Student: The target is large ribosomal subunit protein uL10: MASEKILNQKKEEVTKLANKIKEAKLVLLTDYRGINVENVTELRAELRKANAEYTVIKNNITRRALTEAGIEGLESELVGPTAVIMSNEDYLEPSKTIYEFTKNNEYYKIKGGVIEGKVMTAEEIITLAKLPSKETLLSMLAGALLANIQKFAVALDQVRIQKEEGSAEETTAEA

The starting antibody Fv is: VH: QVQLVQSGAEVKKPGSSVKVSCKASGGTFDFYAIHWVRQAPGQGLEWIGRILPNSGKTNYNQKFKGRATITADKSTSTAYMELSSLRSEDTAVYYCARSGPSEGGGSDYWGQGTLVTVSS VL: QIQLTQSPSSLSASVGDRVTITCSASSSVYDIYWYQQKPGKAPKAWIYYTDDLYSGVPSRFSGSGSGTDYTLTISSLQPEDFATYYCQQSGSSSVTFGGGTKVEIK

Co-folded model of the target and the binder:
Amino acid sequence: MASEKILNQKKEEVTKLANKIKEAKLVLLTDYRGINVENVTELRAELRKANAEYTVIKNNITRRALTEAGIEGLESELVGPTAVIMSNEDYLEPSKTIYEFTKNNEYYKIKGGVIEGKVMTAEEIITLAKLPSKETLLSMLAGALLANIQKFAVALDQVRIQKEEGSAEETTAEA
Amino acid sequence: QVQLVQSGAEVKKPGSSVKVSCKASGGTFDFYAIHWVRQAPGQGLEWIGRILPNSGKTNYNQKFKGRATITADKSTSTAYMELSSLRSEDTAVYYCARSGPSEGGGSDYWGQGTLVTVSS
Amino acid sequence: QIQLTQSPSSLSASVGDRVTITCSASSSVYDIYWYQQKPGKAPKAWIYYTDDLYSGVPSRFSGSGSGTDYTLTISSLQPEDFATYYCQQSGSSSVTFGGGTKVEIK
């Protein structure tokens, strides 16, 4: 049974994390299985180049912080070893950095995340991470036209596929 | 202060082998992919292959498959590239380079290069 | 395997000139990387993801392109920019470099 002081410290941690989540452009949940202390130090430095921070946080604290921030849909991902990666400045470079890291570290996985307040699956984040930087800037400008990130990722993946087949085509969705 | 320090220059006869070493310091060795790239005198850069020291997984340029062997020793933080059946056109400076996940996975640190001269 | 063809193979230019180097891929690629190499030294990472500058690379450098055709541009050449520039593509299992473009003092 936790003391009253420990419970108050946990409440403060939850509120602090919830405020960070509300302000963040990116919150990534990752499975950090198979990473050691030296590799965490290197990964943290690499993420800093992408204006992101890496933090290991207890799942119960993260779950409560997401609820307090009004974010639903990630509860099932908060099982097992979870690291939280956040940026207030950019969602794309940190996502690309983590995707590149997972290619070389097969047990390290993206669980899901939040981009600009919107819940994203691991697959949606990986699709976004594969985009070129230039295409990403165009995507930010066109984001209002595509309604949500899934439709945007599908449209850009179609452009990527058409480039590989020798043509490119813009797709506009009508409701 | 990341450093990649390579073994010294070598002179070899055609048909022999060479093994170049690349010792990493200033970082965690098995975190980074290690690439091998060569440059013949007056020529451009040519990728030989890479190793992921954590898993031991390798990829090779098809041109060198069967002749090049890339290995890593985590305990000494050292990568190796062995090239067999040497020919005069294998005369080059051989570089190791590391790549991490940020900045597109590009090679941010390079060794000083190892001159391998193959002459009859 | 994707082939990268750089053009020109060399050029002469004066300080202050605008310089453009091209890199053409044999089939469509997602992004191109650029490296700078000075004589007797290892290459340095210069541009990633086609148009993003590595830390410390001067803003006079820019990259552009898509599909098969890519460029590196120096808007106003400086003395320290005389070097050889290589383009690179990276696939899941292979890496290829262009043949290089040597930028020389006129």
């Amino acid at each position: 049974m936790a003391s009253e002081k420990i419970l108050n410290q946990k409440k403060e941690e939850v509120t602090k994390l919830a405020n960070k989540i509300k302000e963040a452009k990116l919150v990534l949940l990752t499975d950090y299985r198979g990473i050691n202390v030296e590799n965490v130090t290197e990964l943290r430095a690499e993420l800093r180049k992408a204006n992101a921070e890496y933090t290991v946080i207890k799942n119960n604290i993260t779950r409560r912080a997401l609820t307090e921030a009004g974010i639903e849909g990630l509860e099932s991902e908060l099982v097992g070893p979870t690291a939280v990666i956040m940026s207030n400045e950019d969602y794309l470079e940190p996502s690309k950095t983590i995707y590149e890291f997972t290619k070389n570290n097969e047990y390290y996985k993206i669980k899901g995340g939040v981009i600009e307040g919107k819940v994203m699956t691991a697959e949606e984040i990986i699709t976004l991470a594969k985009l070129p930087s230039k295409e990403t800037l165009l995507s930010m400008l066109a984001g209002a036209l595509l309604a949500n990130i899934q439709k945007f990722a599908v449209a850009l993946d179609q452009v990527r596929i058409q480039k590989e087949e020798g043509s490119a085509e813009e797709t506009t969705a009508e409701a | 202060q990341v450093q990649l320090v390579q073994s010294g220059a070598e002179v070899k006869k055609p048909g022999s082998s060479v093994k170049v070493s690349c010792k990493a310091s200033g970082g965690t060795f098995d975190f980074y992919a290690i690439h091998w790239v060569r440059q013949a005198p007056g020529q451009g850069l040519e990728w030989i292959g890479r190793i992921l020291p954590n898993s031991g997984k390798t990829n090779y340029n098809q041109k060198f498959k069967g002749r090049a062997t890339i290995t890593a020793d985590k305990s000494t933080s050292t990568a190796y590239m062995e090239l067999s059946s040497l020919r005069s056109e294998d005369t080059a400076v051989y570089y190791c380079a590391r790549s991490g996940p940020s900045e597109g996975g590009g090679s941010d640190y390079w060794g000083q290069g190892t001159l391998v001269t193959v002459s009859s | 395997q994707i082939q990268l063809t750089q053009s020109p193979s060399s050029l002469s230019a004066s300080v202050g000139d605008r310089v453009t180097i091209t890199c053409s891929a044999s089939s469509s690629v997602y992004d191109i990387y650029w490296y700078q190499q000075k004589p007797g030294k290892a290459p340095k990472a210069w541009i990633y993801y086609t148009d993003d500058l590595y830390s410390g690379v001067p803003s006079r450098f820019s990259g552009s392109g898509s599909g098969t055709d890519y460029t590196l541009t120096i808007s106003s050449l400086q003395p320290e920019d005389f070097a050889t520039y290589y383009c690179q593509q990276s696939g899941s299992s292979s890496v290829t470099f262009g043949g290089g473009t040597k930028v020389e003092i006129k």

Tutor: All structures and changes in binding here are predictions, not measurements.

Student: Numbering sequentially along each chain, does the light D51→S variant still hold onto the target as well as before?

Tutor: Yes, it is predicted to hold on better, and it becomes the parent sequence. In CDR-L2, light D51 only grazes target S133 and K134, whereas serine rests against target E135. The pose shifts, bringing heavy S102 against target K49 and light Y49 against target S133. Removing a negative charge near a glutamate plausibly eases the approach.

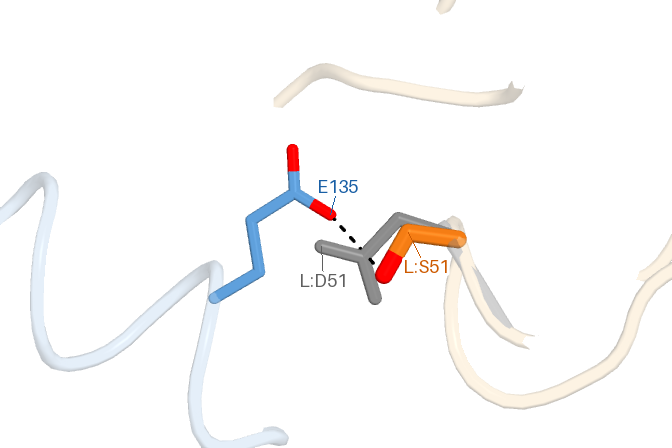
Light D51→S near target E135, with the old binder overlaid on the new pose, the old side chain gray, the new orange and target residues blue. In every panel, a dashed line is a polar contact in that particular model; the text follows the consensus of the predictions, so the two can differ.

Student: Would heavy F31→V + heavy P101→V + light Y49→W help or hurt the interaction?

Tutor: Hurt, and badly, according to the prediction. In the parent sequence, heavy F31 in CDR-H1 lies against target N39, E42, L43, E46 and F101. Heavy P101 in CDR-H3 meets target E46, T97, E100 and F101, while light Y49 in CDR-L2 touches target E93, K96 and S133. The variant has no reliable pose. Valine may be too small to replace the phenyl ring, but any of the mutations could be responsible.

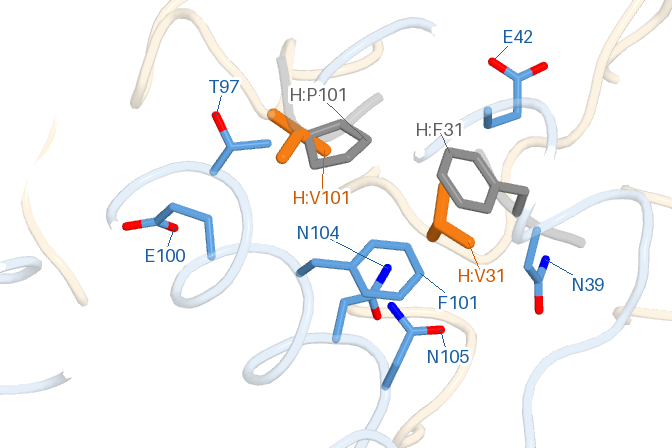
Heavy F31→V + heavy P101→V, with target residues including N39, E42, T97 and F101.

Student: Relative to the parent sequence, would heavy Y32→I + heavy S102→A + light D31→E be expected to raise or lower binding?

Tutor: Lower it, most likely by a lot. All three original residues make hydrogen bonds: heavy Y32 in CDR-H1 to target E42, heavy S102 in CDR-H3 to target E46, and light D31 in CDR-L1 to target S133. Isoleucine and alanine have no hydroxyl to offer a carboxylate, and glutamate reaches farther than aspartate. These are only possible causes, since the variant cannot be placed with confidence.

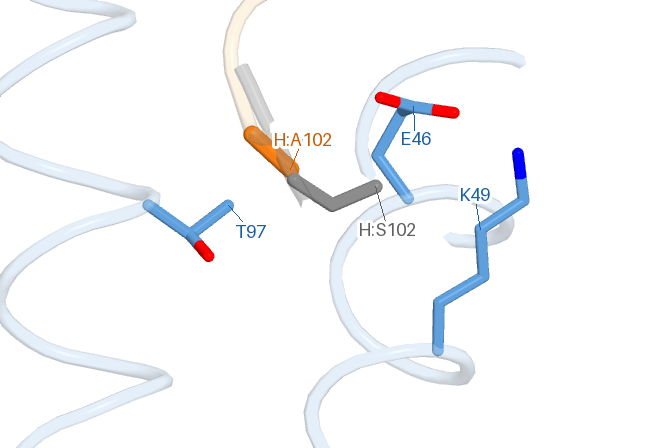
Heavy S102→A overlaid on the earlier pose, beside target E46, K49 and T97.

Student: Tell me whether heavy Y32→D raises, lowers or preserves binding.

Tutor: It sharply lowers predicted binding. The tyrosine both leans on target E42 and hydrogen-bonds to it. No dependable pose emerges for aspartate, which is shorter and would presumably bring a negative charge toward that glutamate.

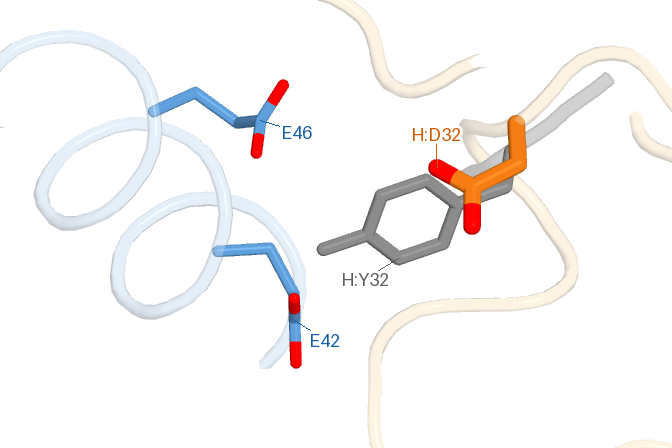
Heavy Y32→D overlaid on the earlier pose, beside target E42 and E46.

Student: How would you characterise the impact of heavy E103→Y + light G91→N + light S93→D on the bound state?

Tutor: The modelled bound state is greatly stabilised, and this variant becomes the parent sequence. In CDR-H3, heavy E103 forms a salt bridge with target K49; tyrosine gives that up but still lies against the lysine. Neither light position, both in CDR-L3, touches the target steadily before or after. Elsewhere, the backbones of heavy D30 and F31 gain hydrogen bonds to target N104, and heavy L52 reaches target K103, while heavy S102 leaves target K49. Better seating around target N104 may explain the gain, but no single mutation can take the credit.

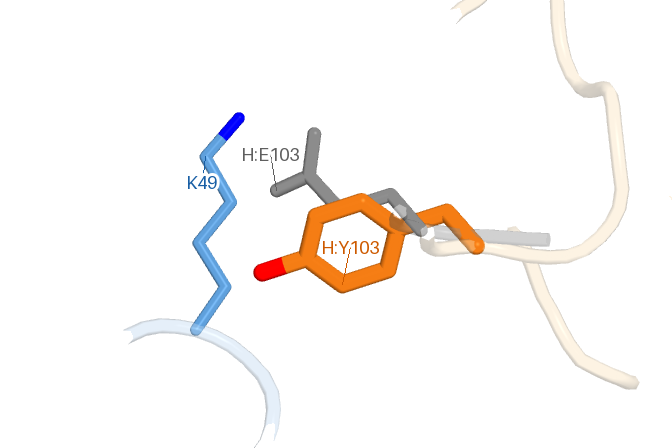
Heavy E103→Y beside target K49.

Student: Heavy G100→K + heavy S102→E + light S51→G would impair recognition. True?

Tutor: True, predicted recognition is severely impaired. Heavy G100 in CDR-H3 just brushes target E46, heavy S102 hydrogen-bonds to that glutamate, and light S51 now only skims target E135. With no trustworthy pose for the variant, I can only infer that lysine crowds the loop or that the new glutamate repels target E46.

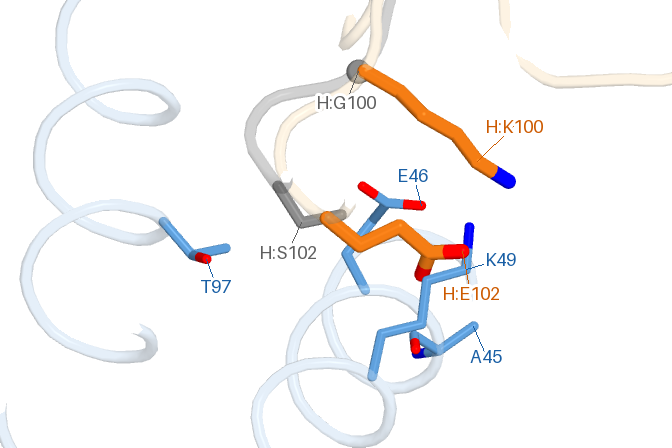
Heavy G100→K + heavy S102→E overlaid on the earlier pose, beside target A45, E46, K49 and T97.

Student: Does the heavy P101→Y variant hold on as well as the parent sequence?

Tutor: No, it is expected to hold on far less well. Tyrosine keeps proline's contacts with target E100 and F101, hydrogen-bonds to target N104 and, through its backbone, to target E46. However, it loses target T97. The backbone bonds from heavy D30 and F31 to target N104 also go, as does the contact of heavy L52 with target K103. The compact proline seems to let neighbouring loops settle in a way the larger ring does not.

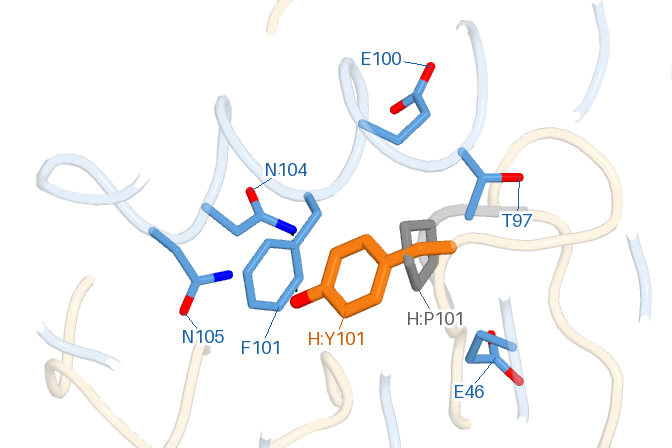
Heavy P101→Y among target E46, T97, E100, F101, N104 and N105.

Student: Would heavy F31→L + heavy L52→T + light T50→Q help or hurt?

Tutor: Hurt, with a large predicted loss. Leucine removes the aromatic ring that meets target L43 and F101. Threonine shortens the CDR-H2 side chain lying against target K103 and N104, and glutamine lengthens the CDR-L2 residue that hydrogen-bonds to target T136. Each could spoil the fit, but the new pose is too uncertain to say which does.

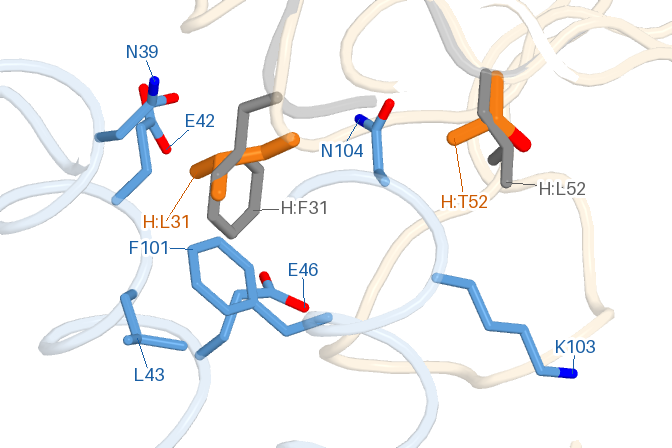
Heavy F31→L + heavy L52→T overlaid on the earlier pose, with target residues including L43, F101, K103 and N104.

Student: Would heavy S102→E alone be expected to raise or lower binding?

Tutor: Lower it, most likely steeply. Serine bonds to target E46 through both backbone and hydroxyl, and also touches target T97. The variant has no convincing pose, probably because a longer, negative side chain cannot take a small donor's place beside a carboxylate. This mutation could by itself account for the loss in the earlier combination containing it.

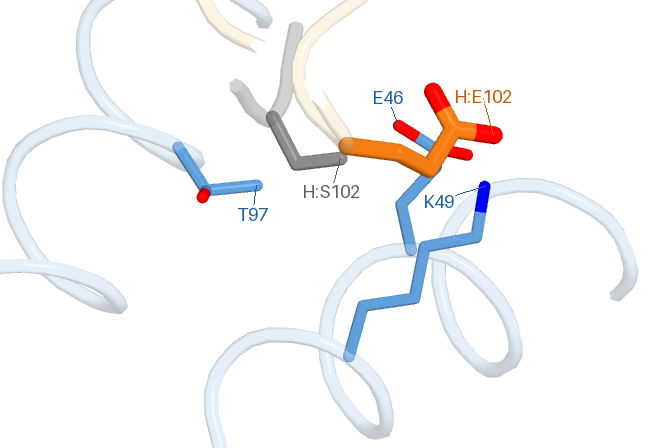
Heavy S102→E overlaid on the earlier pose, beside target E46, K49 and T97.

Student: Does heavy Y103→N + light Y30→F + light S51→G raise, lower or preserve binding?

Tutor: It roughly preserves computed binding, and the parent sequence stays. Heavy N103 loses tyrosine's contact with target K49. In CDR-L1, light F30 still rests on target P132 and adds a backbone hydrogen bond to target T136, while light G51 skims target E135 as serine does. Heavy N54 gains a bond to target N39, and light T50 and S66 meet target E135 and T136 respectively, but heavy S55 loses its bond to the backbone of target K103. The gains and losses may cancel.

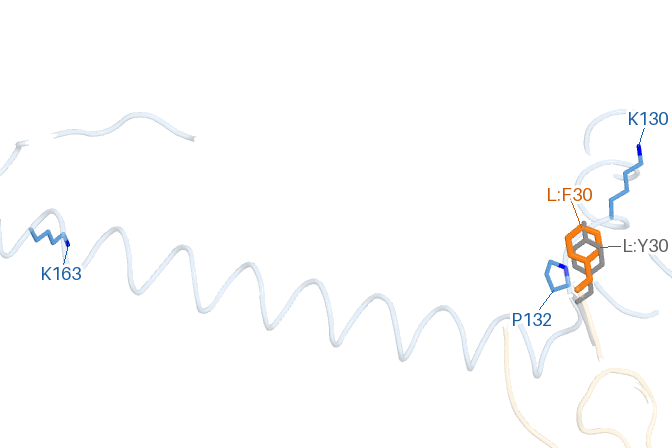
Light Y30→F with target K130, P132 and K163.

Student: What does heavy L52→N do to the bound state?

Tutor: It is predicted to destabilise it greatly. Leucine lies against target K103 and N104; asparagine keeps only the latter, adding a hydrogen bond to its backbone. The pose moves and light Y30 reaches target K130, but heavy D30, F31 and N54 all lose backbone bonds to target N104. Leucine's nonpolar bulk apparently supports a network worth more than the new bond.

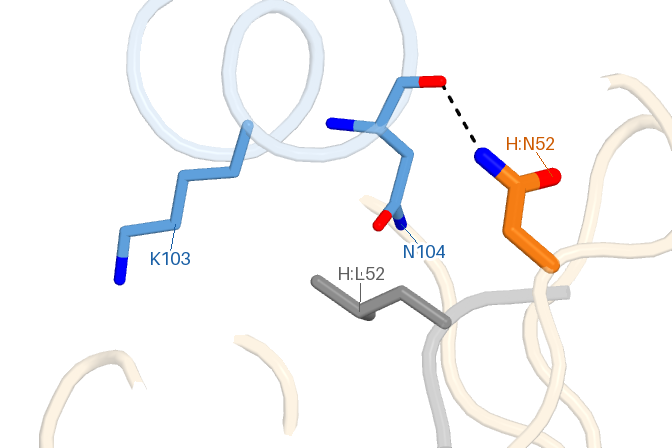
Heavy L52→N beside target K103 and N104.

Student: Heavy Y32→R would impair recognition. True?

Tutor: True, recognition is expected to suffer greatly. Arginine could in principle replace tyrosine's hydrogen bond to target E42 with a salt bridge, yet no reliable pose results. Since aspartate also fares badly, the position seems to depend on tyrosine's shape and hydroxyl more than on charge.

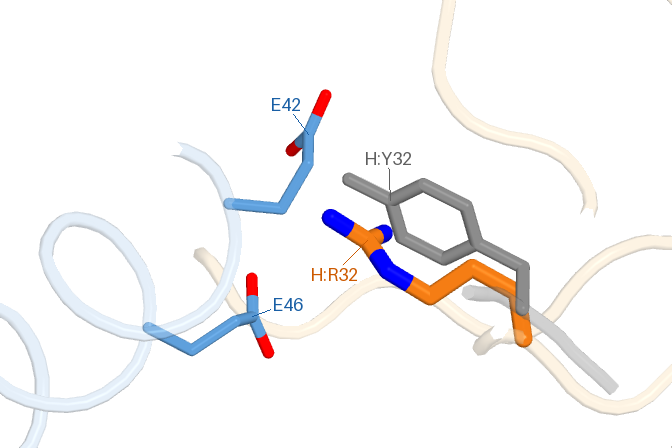
Heavy Y32→R overlaid on the earlier pose, beside target E42 and E46.

Student: Does the light Y49→R variant still hold on as well?

Tutor: No, its modelled hold is much weaker. Tyrosine here hydrogen-bonds to target E93 and lies against both it and target S133. Arginine forms a salt bridge with target E93 and touches target K96, but the pose shifts. Although heavy S102 gains a bond to the backbone of target E46, heavy D30 and F31 lose their bonds to target N104, and heavy L52 leaves target K103. A local charge pair appears to come at the cost of the heavy chain's seating.

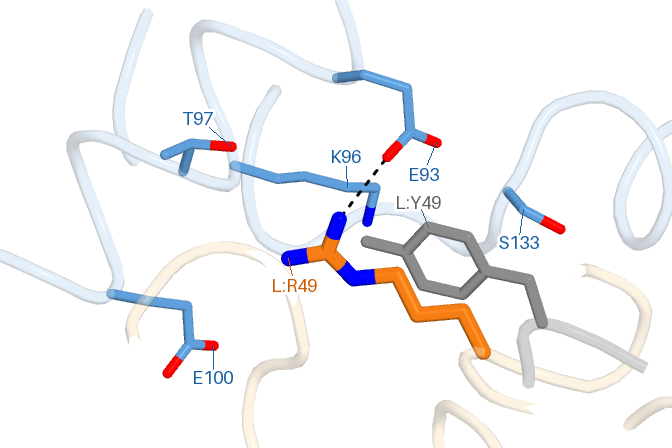
Light Y49→R among target E93, K96, T97, E100 and S133.

Student: Would heavy Y32→F + heavy S102→I + light S92→L help or hurt?

Tutor: Hurt, by a wide predicted margin. The heavy mutations remove the hydroxyls that bond to target E42 and E46, while light S92 in CDR-L3 has only a glancing contact with target K103 to lose. The missing hydroxyls are the likelier cause, but the pose is unresolved and the effects cannot be separated.

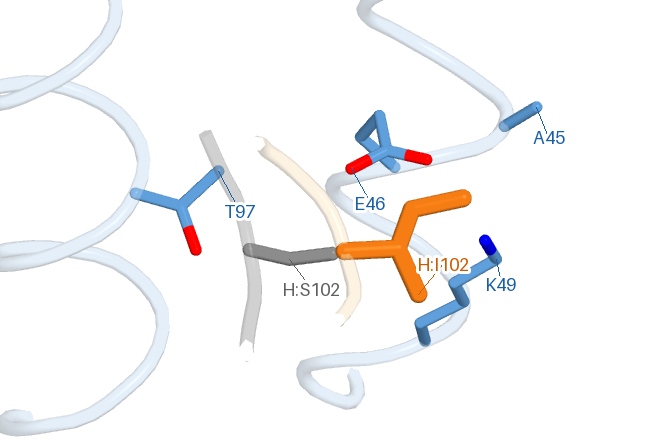
Heavy S102→I overlaid on the earlier pose, beside target A45, E46, K49 and T97.

Student: Which variant ranks best overall?

Tutor: The one with light D51→S + heavy E103→Y + light G91→N + light S93→D, predicted to bind far better than the start: VH: QVQLVQSGAEVKKPGSSVKVSCKASGGTFDFYAIHWVRQAPGQGLEWIGRILPNSGKTNYNQKFKGRATITADKSTSTAYMELSSLRSEDTAVYYCARSGPSYGGGSDYWGQGTLVTVSS VL: QIQLTQSPSSLSASVGDRVTITCSASSSVYDIYWYQQKPGKAPKAWIYYTSDLYSGVPSRFSGSGSGTDYTLTISSLQPEDFATYYCQQSNSDSVTFGGGTKVEIK

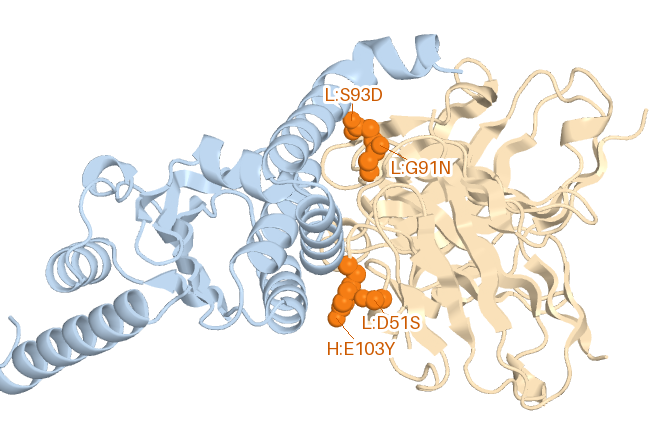
The whole final complex, with the target pale blue, the binder pale orange and side chains that differ from the start as orange spheres.

Student: What does this target want from a binder?

Tutor: The predictions favor neutral hydroxyl donors facing its helical glutamates: heavy Y32 for target E42, heavy S102 for target E46 and light Y49 for target E93. They favor compact heavy P101 against target F101, probably with aromatic heavy F31 alongside, and nonpolar heavy L52 beside the hydrogen bonds around target N104. Light D31 and T50 supply polar contacts around target S133 and T136, and light 51 does better as serine than as aspartate. Heavy 103 and light 30 look more tolerant, though only as part of a combination.

The predictions argue against acids at heavy 32 or 102, a large ring at heavy 101, and arginine in place of heavy Y32 or light Y49. They also disfavor gaining a local hydrogen bond or salt bridge at the expense of the backbone bonds to target N104.